# Design review: a minibinder for a Chromatiales PilZ domain protein

The target is a PilZ domain-containing protein from Chromatiales, and the sequence used may cover only one domain of it. The binder is a helical minibinder of 94 residues. Every complex described here is a model, and every binding outcome is a prediction drawn from those models rather than a measurement.

Target sequence: MHKRAYDRFSPPSTMEVVDKLSGSTLGVLINISKAGFMMLSEGNCPEAGDIHQVQLIDPDSGEPDVSVGATCLWNDEANARHSYWSGFQIIDISPEDQAKLDNYLQLLERSPQGNL

Starting design: SEEERRFREDQRRLLEALRRAKETGDEEAAERRIRSREFSYLVPDALLYPRRFGPVGERIRRAVLRLVEPGEPPSPEERKEAVEELREALEELQ

Predicted complex (target, then binder):
Amino acid sequence: MHKRAYDRFSPPSTMEVVDKLSGSTLGVLINISKAGFMMLSEGNCPEAGDIHQVQLIDPDSGEPDVSVGATCLWNDEANARHSYWSGFQIIDISPEDQAKLDNYLQLLERSPQGNL
Amino acid sequence: SEEERRFREDQRRLLEALRRAKETGDEEAAERRIRSREFSYLVPDALLYPRRFGPVGERIRRAVLRLVEPGEPPSPEERKEAVEELREALEELQ
Repeated sequence: MHKRAYDRFSPPSTMEVVDKLSGSTLGVLINISKAGFMMLSEGNCPEAGDIHQVQLIDPDSGEPDVSVGATCLWNDEANARHSYWSGFQIIDISPEDQAKLDNYLQLLERSPQGNL
Repeated sequence: SEEERRFREDQRRLLEALRRAKETGDEEAAERRIRSREFSYLVPDALLYPRRFGPVGERIRRAVLRLVEPGEPPSPEERKEAVEELREALEELQ
């Protein structure tokens, strides 16, 4: 599969991926679409197949604040210092959080710096 | 500390590479070095902890991300823009 089903967008400011069960930050959000996201982490490498309940949040503004269930699809070693890229598929999202995600993606799409 | 020293050396060497890219027009060479493990004390921090770089931190993060993000590589124009933006941001940080 060469093409993504949905466009991906890079946040203009740092967003975090927070594990809702532990409250710990798993990593930083790199890009996001309607169906999934990519994360960069340090120290911890998510395992393919693992399911996480996460909060996607801008730690400075507190918005957006989107909760999703996601499964790790793949991981790859980044360029050093125990850094890892990982890709996630969103598999569970409430109607309320779906609306927040849709609004956020629409804002990113309108931003020239948020699109490739 | 040793980690701080290596971070500052990475910063110095990266800025030198970016200045050379401006002088020679060879942005691809700078990109290859940035994607390598050469700047391992700086590049991960730029992506994970942009606040460490002060007011220009998000500019640095964005530029580095354009060069290192997995997936589709930047076009030559996008590469040139990212390399120049990174150079400008690191110059301001100095």

The starting design lies across a strand surface of the target and reaches the loops on either side. From binder helix 3, Leu47 rests on target Leu40 and Trp85, while Leu48 rests on target Val28, Leu40 and Glu42. Binder Leu65 and Val68 in helix 4, and Pro70 in the loop beyond, extend this nonpolar cover over target Ile30, Met38 and Trp85.

Polar contacts lie around it. Binder Arg37, Asp45 and Arg51 form salt bridges with target Glu77, Arg81 and Asp60, respectively. Binder Tyr49, Glu58 and Glu69 hydrogen-bond to target Glu42, Thr14 and Asn31, in that order, and binder Arg61 to the backbone of target Leu29.

Each mutant is built on the current lead, initially this design, and compared with it. Mutations are always in the binder.

## Helix 3 and the strand surface

The first mutant changes proline 44 to valine and leucine 48 to phenylalanine. Its predicted affinity class is severely compromised. In the lead, these helix 3 residues sit against target Ala80 and the Val28, Leu40 and Glu42 patch, respectively. The mutant has no reliable modelled placement, so its new contacts cannot be read. A phenyl ring may be too bulky for the leucine's site, but the two mutations cannot be separated here.

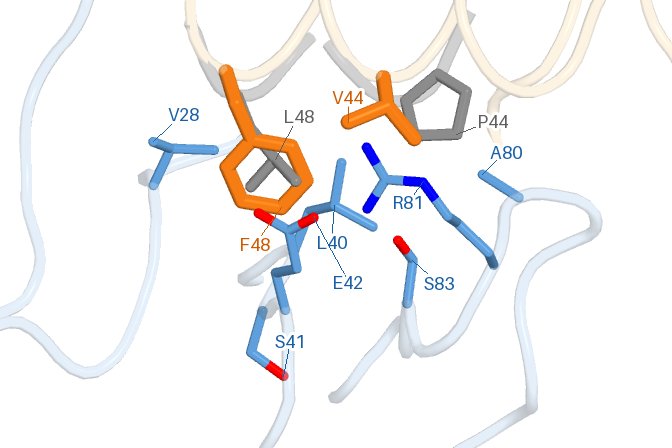
Proline 44 to valine and leucine 48 to phenylalanine near target Val28, Leu40, Glu42 and Ala80, with old side chains in gray, new ones in orange and target residues in blue. Each close-up shows one of several predicted models, with close polar atoms joined by dashes; some don't hold up in repeat predictions, and the text doesn't count them.

## Polar contacts at target Thr14 and Asp60

What arginine 51 to glutamine with glutamate 58 to aspartate does to predicted binding is reduce it sharply. Binder Arg51, in the loop after helix 3, pairs with target Asp60. Binder Glu58, in helix 4, lies on target Ser13 and hydrogen-bonds to both the side chain and backbone of Thr14. The mutant cannot be placed with confidence. Glutamine has no charge for a salt bridge, and aspartate is a methylene shorter than glutamate, so either contact could plausibly fail.

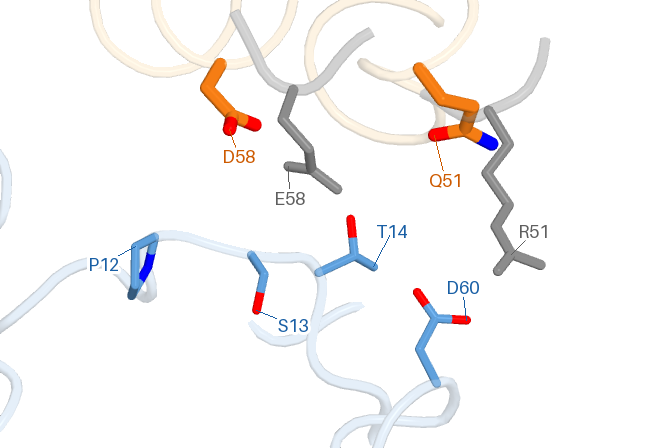
Arginine 51 to glutamine and glutamate 58 to aspartate, with target Ser13, Thr14 and Asp60.

I'd call arginine 51 to threonine with glutamate 58 to valine a heavy loser for predicted binding. The same links to target Asp60 and Thr14 are at stake, and again no dependable complex emerges. Threonine is short and neutral, and valine's side chain cannot hydrogen-bond. Both mutants suggest that at least one of these positions needs a long, charged side chain.

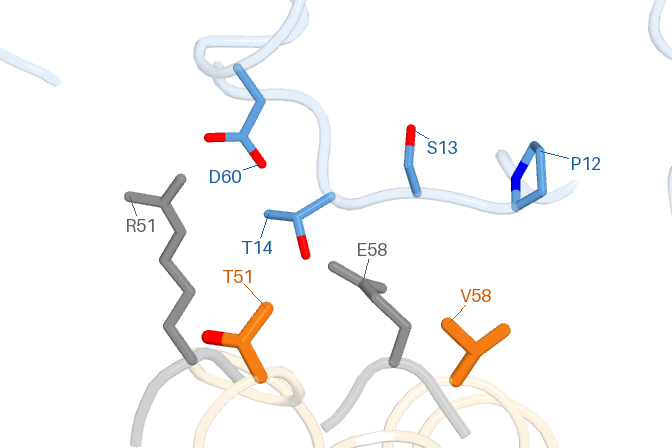
Arginine 51 to threonine and glutamate 58 to valine, with target Ser13, Thr14 and Asp60.

## Helix 4 over target Ile30

The flag on glutamate 3 to lysine with leucine 65 to methionine is a possible large affinity loss. Binder Glu3, in helix 1, has no steady target contact, whereas Leu65 nestles against target Ile30 and Trp85. The mutant's placement is uncertain. The likelier cause is the exchange of a compact, branched leucine for a flexible methionine, though the distant charge reversal is not excluded.

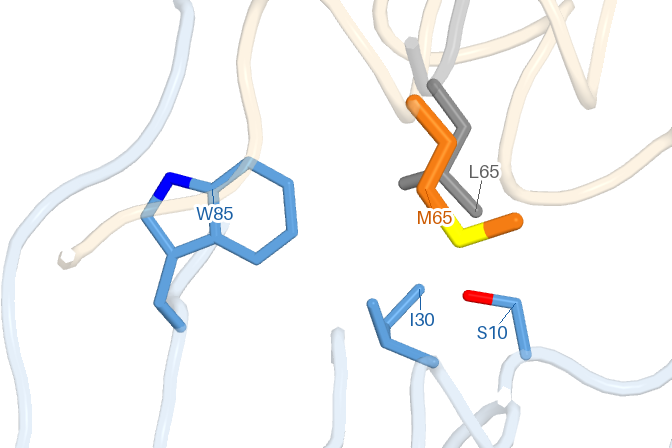
Leucine 65 to methionine beside target Ser10, Ile30 and Trp85.

## The flanking loops and the edge of target Trp85

For proline 44 to valine with arginine 62 to leucine, the predicted affinity class is improved. Binder Val44 keeps the proline's contact with target Ala80 and adds Arg81 and Ser83. In helix 4, Arg62 only grazes target Pro12 and Gln113, and Leu62 is similarly light on Ser10, Pro11, Pro12 and Gly114. The salt bridge from binder Arg37 to target Glu77 disappears.

Valine's wider contact and a nonpolar leucine beside the target's prolines could both help. Valine is evidently tolerated, which points suspicion for the first mutant toward Phe48. This becomes the current lead, carrying Val44 and Leu62 forward.

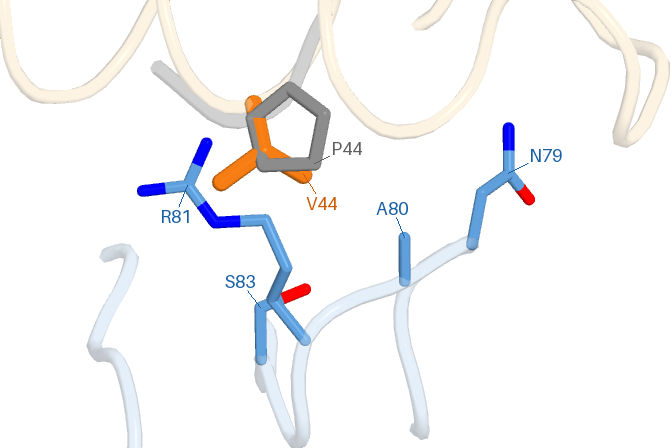
Proline 44 to valine, with target Asn79, Ala80, Arg81 and Ser83.

What arginine 51 to lysine with proline 70 to serine does to predicted binding is improve it. Binder Lys51 preserves the salt bridge with target Asp60, while Ser70 gives up the proline's contact with target Met38 and Trp85. Elsewhere, binder Asp45 and Tyr49 settle against target Arg81, and Tyr49 also against Glu42. Binder Leu48 leaves target Val28, and Leu65 leaves Trp85. These trades do not clearly explain the gain. The mutant becomes the current lead, adding Lys51 and Ser70.

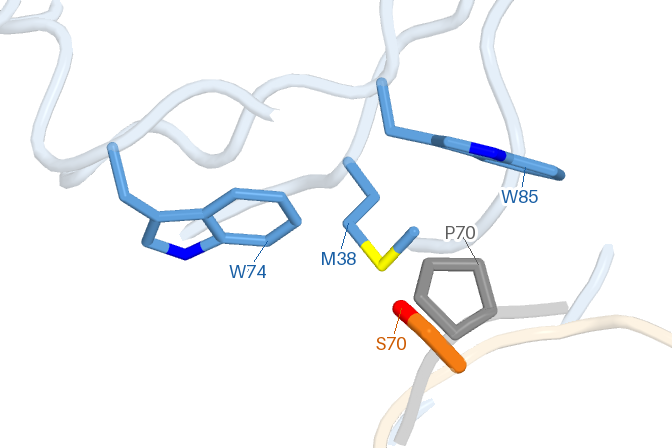
Proline 70 to serine, with target Met38, Trp74 and Trp85.

I'd call the combination of arginine 6 to glutamate, lysine 51 to arginine and leucine 62 to arginine a loser for predicted binding. Binder position 6, in helix 1, has no steady contact before or after, and position 51 still pairs with target Asp60. In this lead Leu62 rests on target Pro12. Arg62 does too, adding a hydrogen bond to its backbone, and binder Leu48 regains target Val28. The contacts do not account for the decline, although a preference for leucine beside the proline ring would fit it.

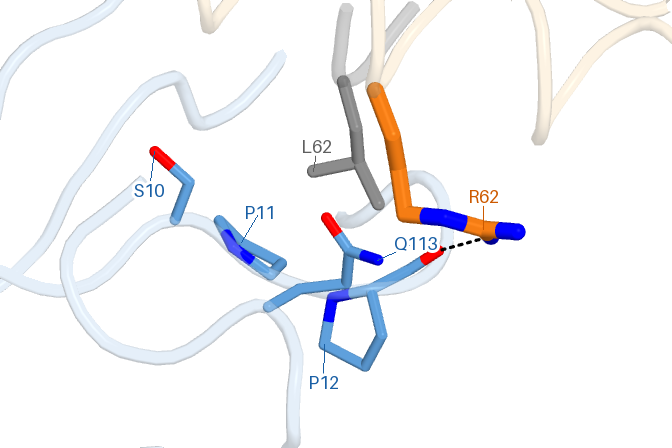
Leucine 62 to arginine, with target Ser10, Pro11, Pro12 and Gln113.

## Helix 3 at target Asn79 and the salt bridge to Asp60

The flag on serine 40 to leucine, leucine 47 to phenylalanine and arginine 52 to tryptophan is a possible steep drop in affinity. In the lead, binder Ser40 touches target Asn79, Leu47 covers target Leu40 and Trp85, and loop residue Arg52 sits near the like-charged target Arg81. The mutant finds no convincing position on the target. Removing that repulsion might be expected to help, but every replacement is bulkier, and crowding may outweigh any relief.

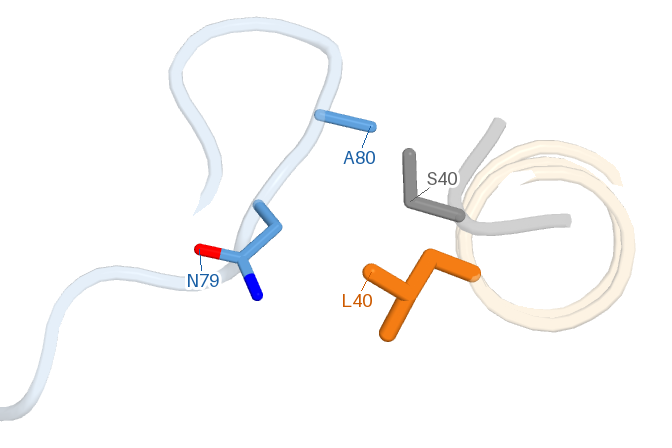
Serine 40 to leucine, laid onto the earlier design's pose beside target Asn79 and Ala80.

For alanine 30 to leucine with lysine 51 to arginine, the predicted affinity class is essentially unaltered. Binder position 30, in helix 2, stays clear of the target, and Arg51 keeps the bridge to target Asp60. Binder Arg37 gains a salt bridge with target Asp76 and a hydrogen bond to the Glu77 backbone, and binder Ser40 bonds to the backbone of target Ala78. Meanwhile, binder Tyr41 leaves target Arg81, and Glu58 loses target Ser13 and the Thr14 backbone. The changes appear to cancel, and the lead stays.

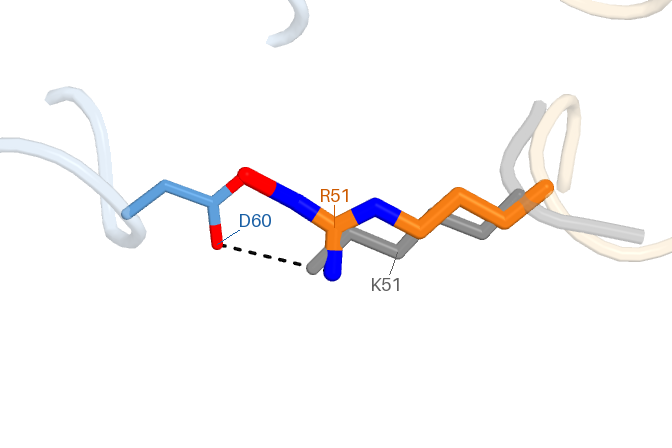
Lysine 51 to arginine opposite target Asp60.

What glutamine 11 to arginine with lysine 51 to arginine does to predicted binding is next to nothing. Binder position 11, in helix 1, makes no steady contact either way, and the bridge to target Asp60 persists. Binder Leu47 picks up target Ile30 and Leu48 picks up Val28, while Glu58 no longer rests against target Thr14. Either long cation seems able to serve at position 51, and the lead keeps its lysine.

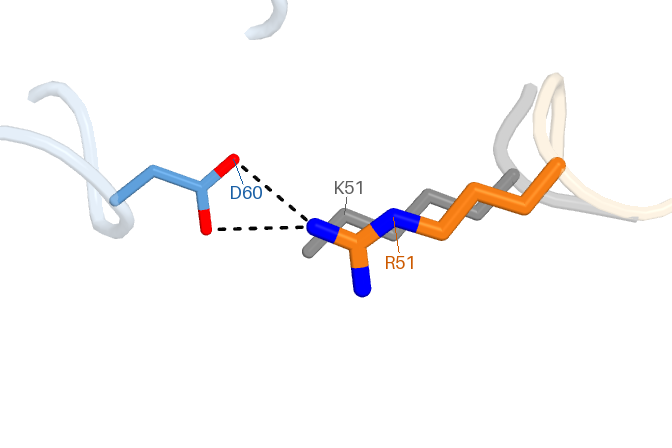
Lysine 51 to arginine, shown with target Asp60.

I'd call serine 40 to glycine with lysine 51 to arginine a losing pair for predicted binding. Where binder Ser40 sits against target Asn79, glycine only brushes Asn79 and Ala80. Arg51 holds target Asp60, the backbone of binder Arg35 gains a hydrogen bond to target Asn79, and Leu48 regains target Val28. Since Arg51 appears in both neutral mutants, glycine may carry a cost in this particular background, but the contacts leave the cause open.

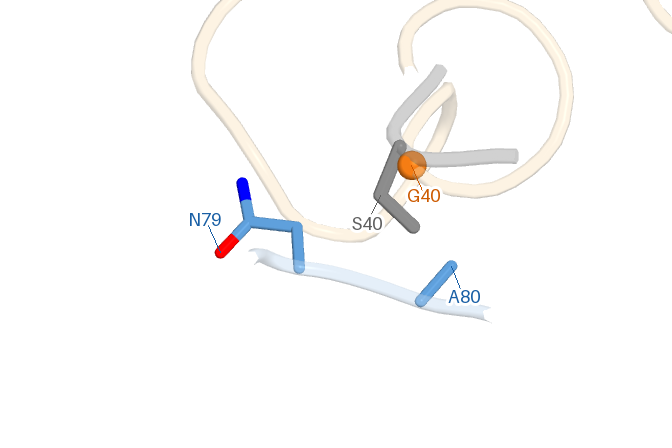
Serine 40 to glycine beside target Asn79 and Ala80.

## Packing at target Ala80 and Pro12

The flag on valine 44 to isoleucine with leucine 62 to valine is a possible major affinity loss. Binder Val44 sits against target Ala80 and Arg81, but Ile44 makes only glancing contact with target Leu40, Ala80 and Ser83. Val62 loses the leucine's hold on target Pro12, and the binder shifts on the target. One side chain may be slightly too large to seat and the other too short to reach.

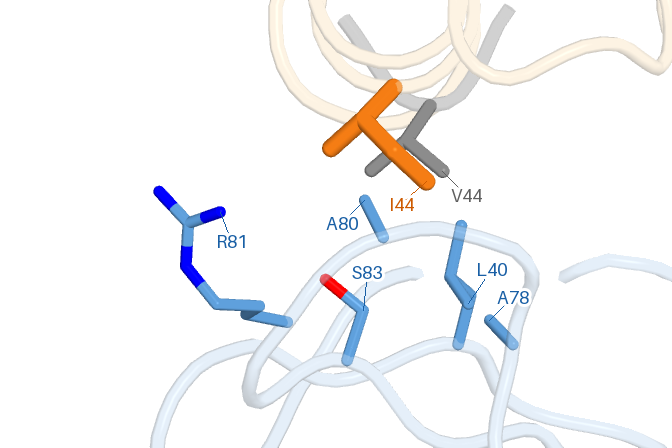
Valine 44 to isoleucine, with target Leu40, Ala80, Arg81 and Ser83.

For arginine 61 to leucine with leucine 62 to methionine, the predicted affinity class is badly compromised. In the current lead, binder Arg61 hydrogen-bonds to the backbone of target Pro11 and Pro12 and lies along Ser13, while Leu62 covers Pro12. No trustworthy complex is modelled for the mutant. Exposed backbone carbonyls suit arginine's hydrogen-bond donors, which leucine's side chain lacks, though methionine may share the blame.

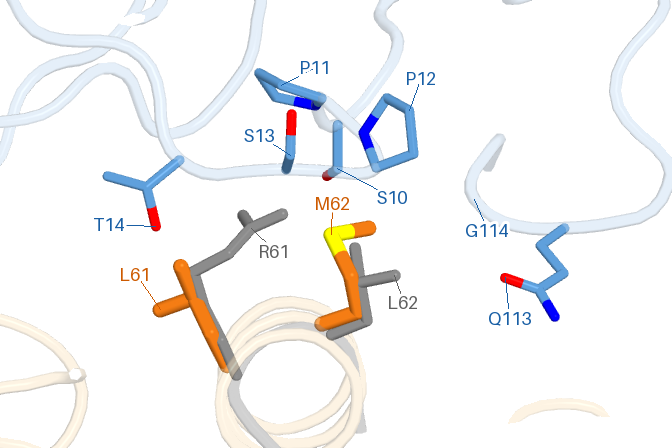
Arginine 61 to leucine and leucine 62 to methionine, laid onto the earlier design's pose beside target Pro11, Pro12, Ser13 and Thr14.

## Target Ile30, Asn31 and the polar rim

What leucine 65 to phenylalanine with glutamate 69 to aspartate does to predicted binding is reduce it drastically. Both original binder residues lean on target Ile30, and Glu69 also hydrogen-bonds to target Asn31. The mutant has no well-defined placement. The ring may crowd Ile30, and the shorter acid may fall short of Asn31. Both replacements for Leu65 thus fare poorly, though neither is tested alone.

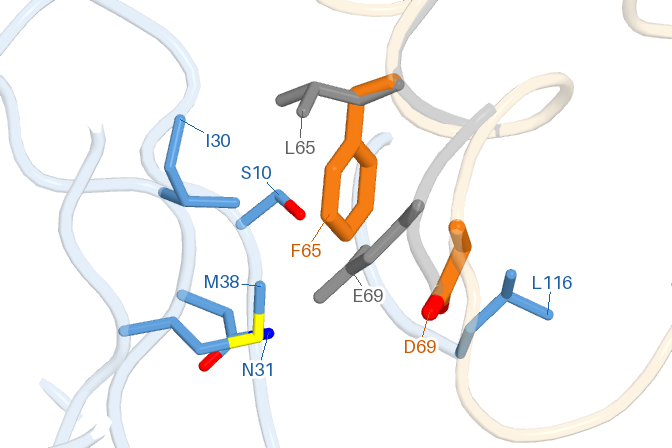
Leucine 65 to phenylalanine and glutamate 69 to aspartate, laid onto the earlier design's pose near target Ile30, Asn31 and Met38.

I'd call aspartate 45 to glycine, tyrosine 49 to leucine and arginine 61 to lysine, taken together, a big loser for predicted binding. In the lead, binder Asp45 pairs with target Arg81, Tyr49 hydrogen-bonds to target Glu42 and rests on it and Arg81, and Arg61 grips the backbone of target Pro11 and Pro12. The model cannot settle the mutant on the target. Glycine removes a charge, leucine removes a hydroxyl, and lysine lacks arginine's broad donor group, so any of them could contribute.

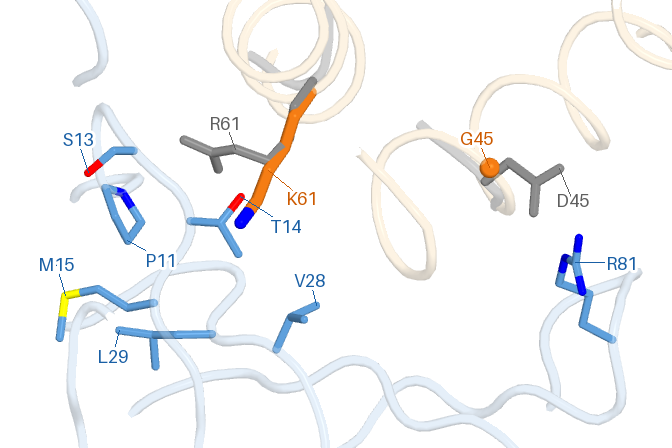
Arginine 61 to lysine and aspartate 45 to glycine, laid onto the earlier design's pose with target Pro11, Ser13, Thr14 and Arg81.

## Target Asn79, Met38 and Trp85

The flag on alanine 30 to leucine, serine 40 to glycine and serine 70 to proline is a possible affinity gain. Binder Leu30 remains off the interface, and Gly40 again only skims target Asn79 and Ala80, where serine rests on Asn79. Unlike Ser70, Pro70 covers target Met38 and Trp85. The binder's Arg35 backbone and Val43 engage target Asn79, and Arg37 regains its bridge to target Glu77. Binder Val44 and Asp45 no longer rest against target Arg81, nor Tyr49 against Glu42.

Restored nonpolar cover and a closer approach to Asn79 are plausible reasons. However, Gly40 also appears in a poorer mutant and Ser70 in an improved one, so the benefit seems to depend on the combination. This becomes the current lead, with Leu30, Gly40 and Pro70.

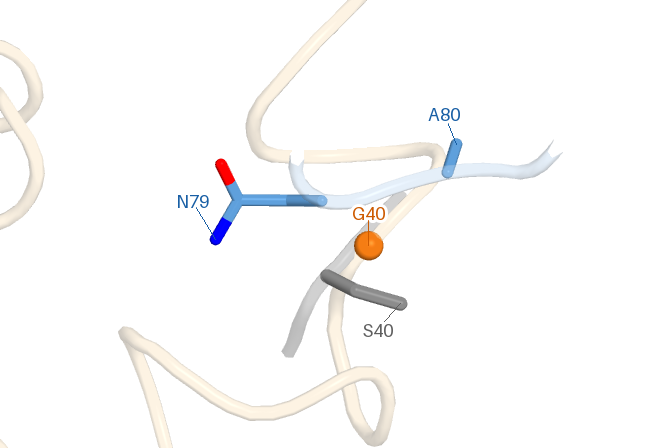
Serine 40 to glycine, shown with target Asn79 and Ala80.

## The patch around target Val28 and Glu42

For leucine 48 to phenylalanine with leucine 62 to methionine, the predicted affinity class is heavily compromised. Binder Phe48 keeps the leucine's contacts with target Val28, Leu40 and Glu42 and adds Ser41. Met62 lies on target Ser10 instead of Pro12, and binder Arg61 loses a hydrogen bond to target Thr14. The ring may fit poorly despite touching more, or methionine may disturb the grip on the loop. Each also features in an earlier poor mutant, so both remain suspect.

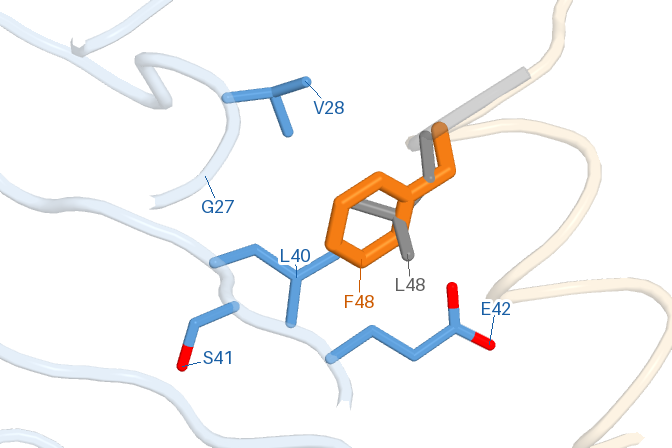
Leucine 48 to phenylalanine, with target Val28, Leu40, Ser41 and Glu42.

What tyrosine 49 to tryptophan, proline 50 to alanine and arginine 66 to methionine do to predicted binding is cut it severely. Binder Tyr49 hydrogen-bonds to target Glu42, Pro50 lightly touches target Thr14, and Arg66 in helix 4 has no steady partner. The mutant yields no credible placement. Tryptophan cannot put a donor where the tyrosine hydroxyl sits, and losing proline may loosen the loop that presents Tyr49 and Lys51.

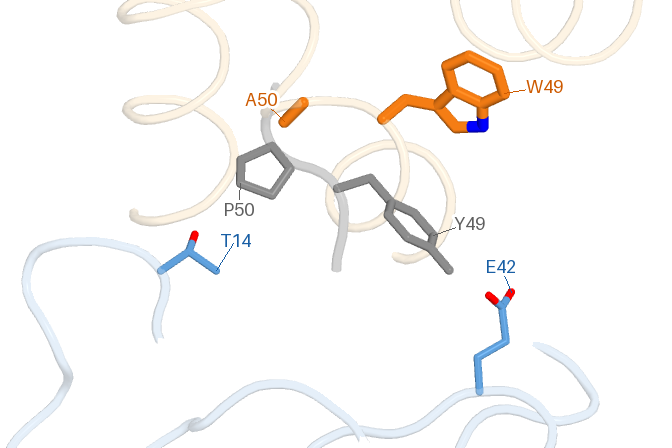
Tyrosine 49 to tryptophan and proline 50 to alanine, laid onto the earlier design's pose near target Thr14 and Glu42.

## What this target wants from a binder

The best design overall is the lead carrying alanine 30 to leucine, serine 40 to glycine, proline 44 to valine, arginine 51 to lysine and arginine 62 to leucine. Its predicted binding is far better than the starting design's, and its interface is confidently modelled.

Final design: SEEERRFREDQRRLLEALRRAKETGDEEALERRIRSREFGYLVVDALLYPKRFGPVGERIRLAVLRLVEPGEPPSPEERKEAVEELREALEELQ

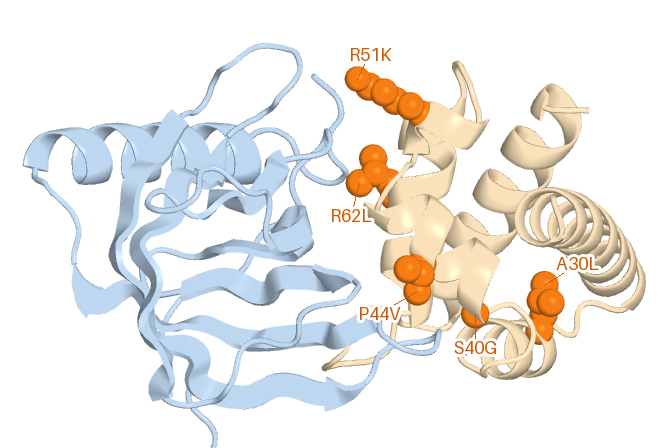
The whole final complex, with the target in pale blue, the binder in pale orange and side chains that differ from the start as orange spheres.

The predictions favor medium-sized aliphatic side chains over the target's strands: binder Leu47, Leu48, Leu65 and Val68, joined by Pro70, cover target Val28, Ile30, Met38, Leu40 and Trp85. At the flanks, they favor valine at binder position 44 against target Asn79, Ala80 and Ser83, and leucine at 62 against target Pro12. A small residue at binder position 40 seems to suit the approach to target Asn79, with glycine favored only in combination.

Around that core, they favor polar side chains with enough reach: lysine or arginine at binder position 51 for target Asp60, Glu58 and Arg61 for the target loop from Pro11 to Thr14, Tyr49 for target Glu42, and Glu69 for target Asn31. Binder Arg37 pairs with target Glu77 in the best design, but an earlier lead improves without that bridge.

Because every mutant combines mutations, the cautions apply to patterns more firmly than to single residues. The predictions disfavor phenylalanine in place of the core leucines, methionine at binder positions 62 and 65, isoleucine at 44 paired with valine at 62, and shortening or neutralizing the polar side chains that reach the target.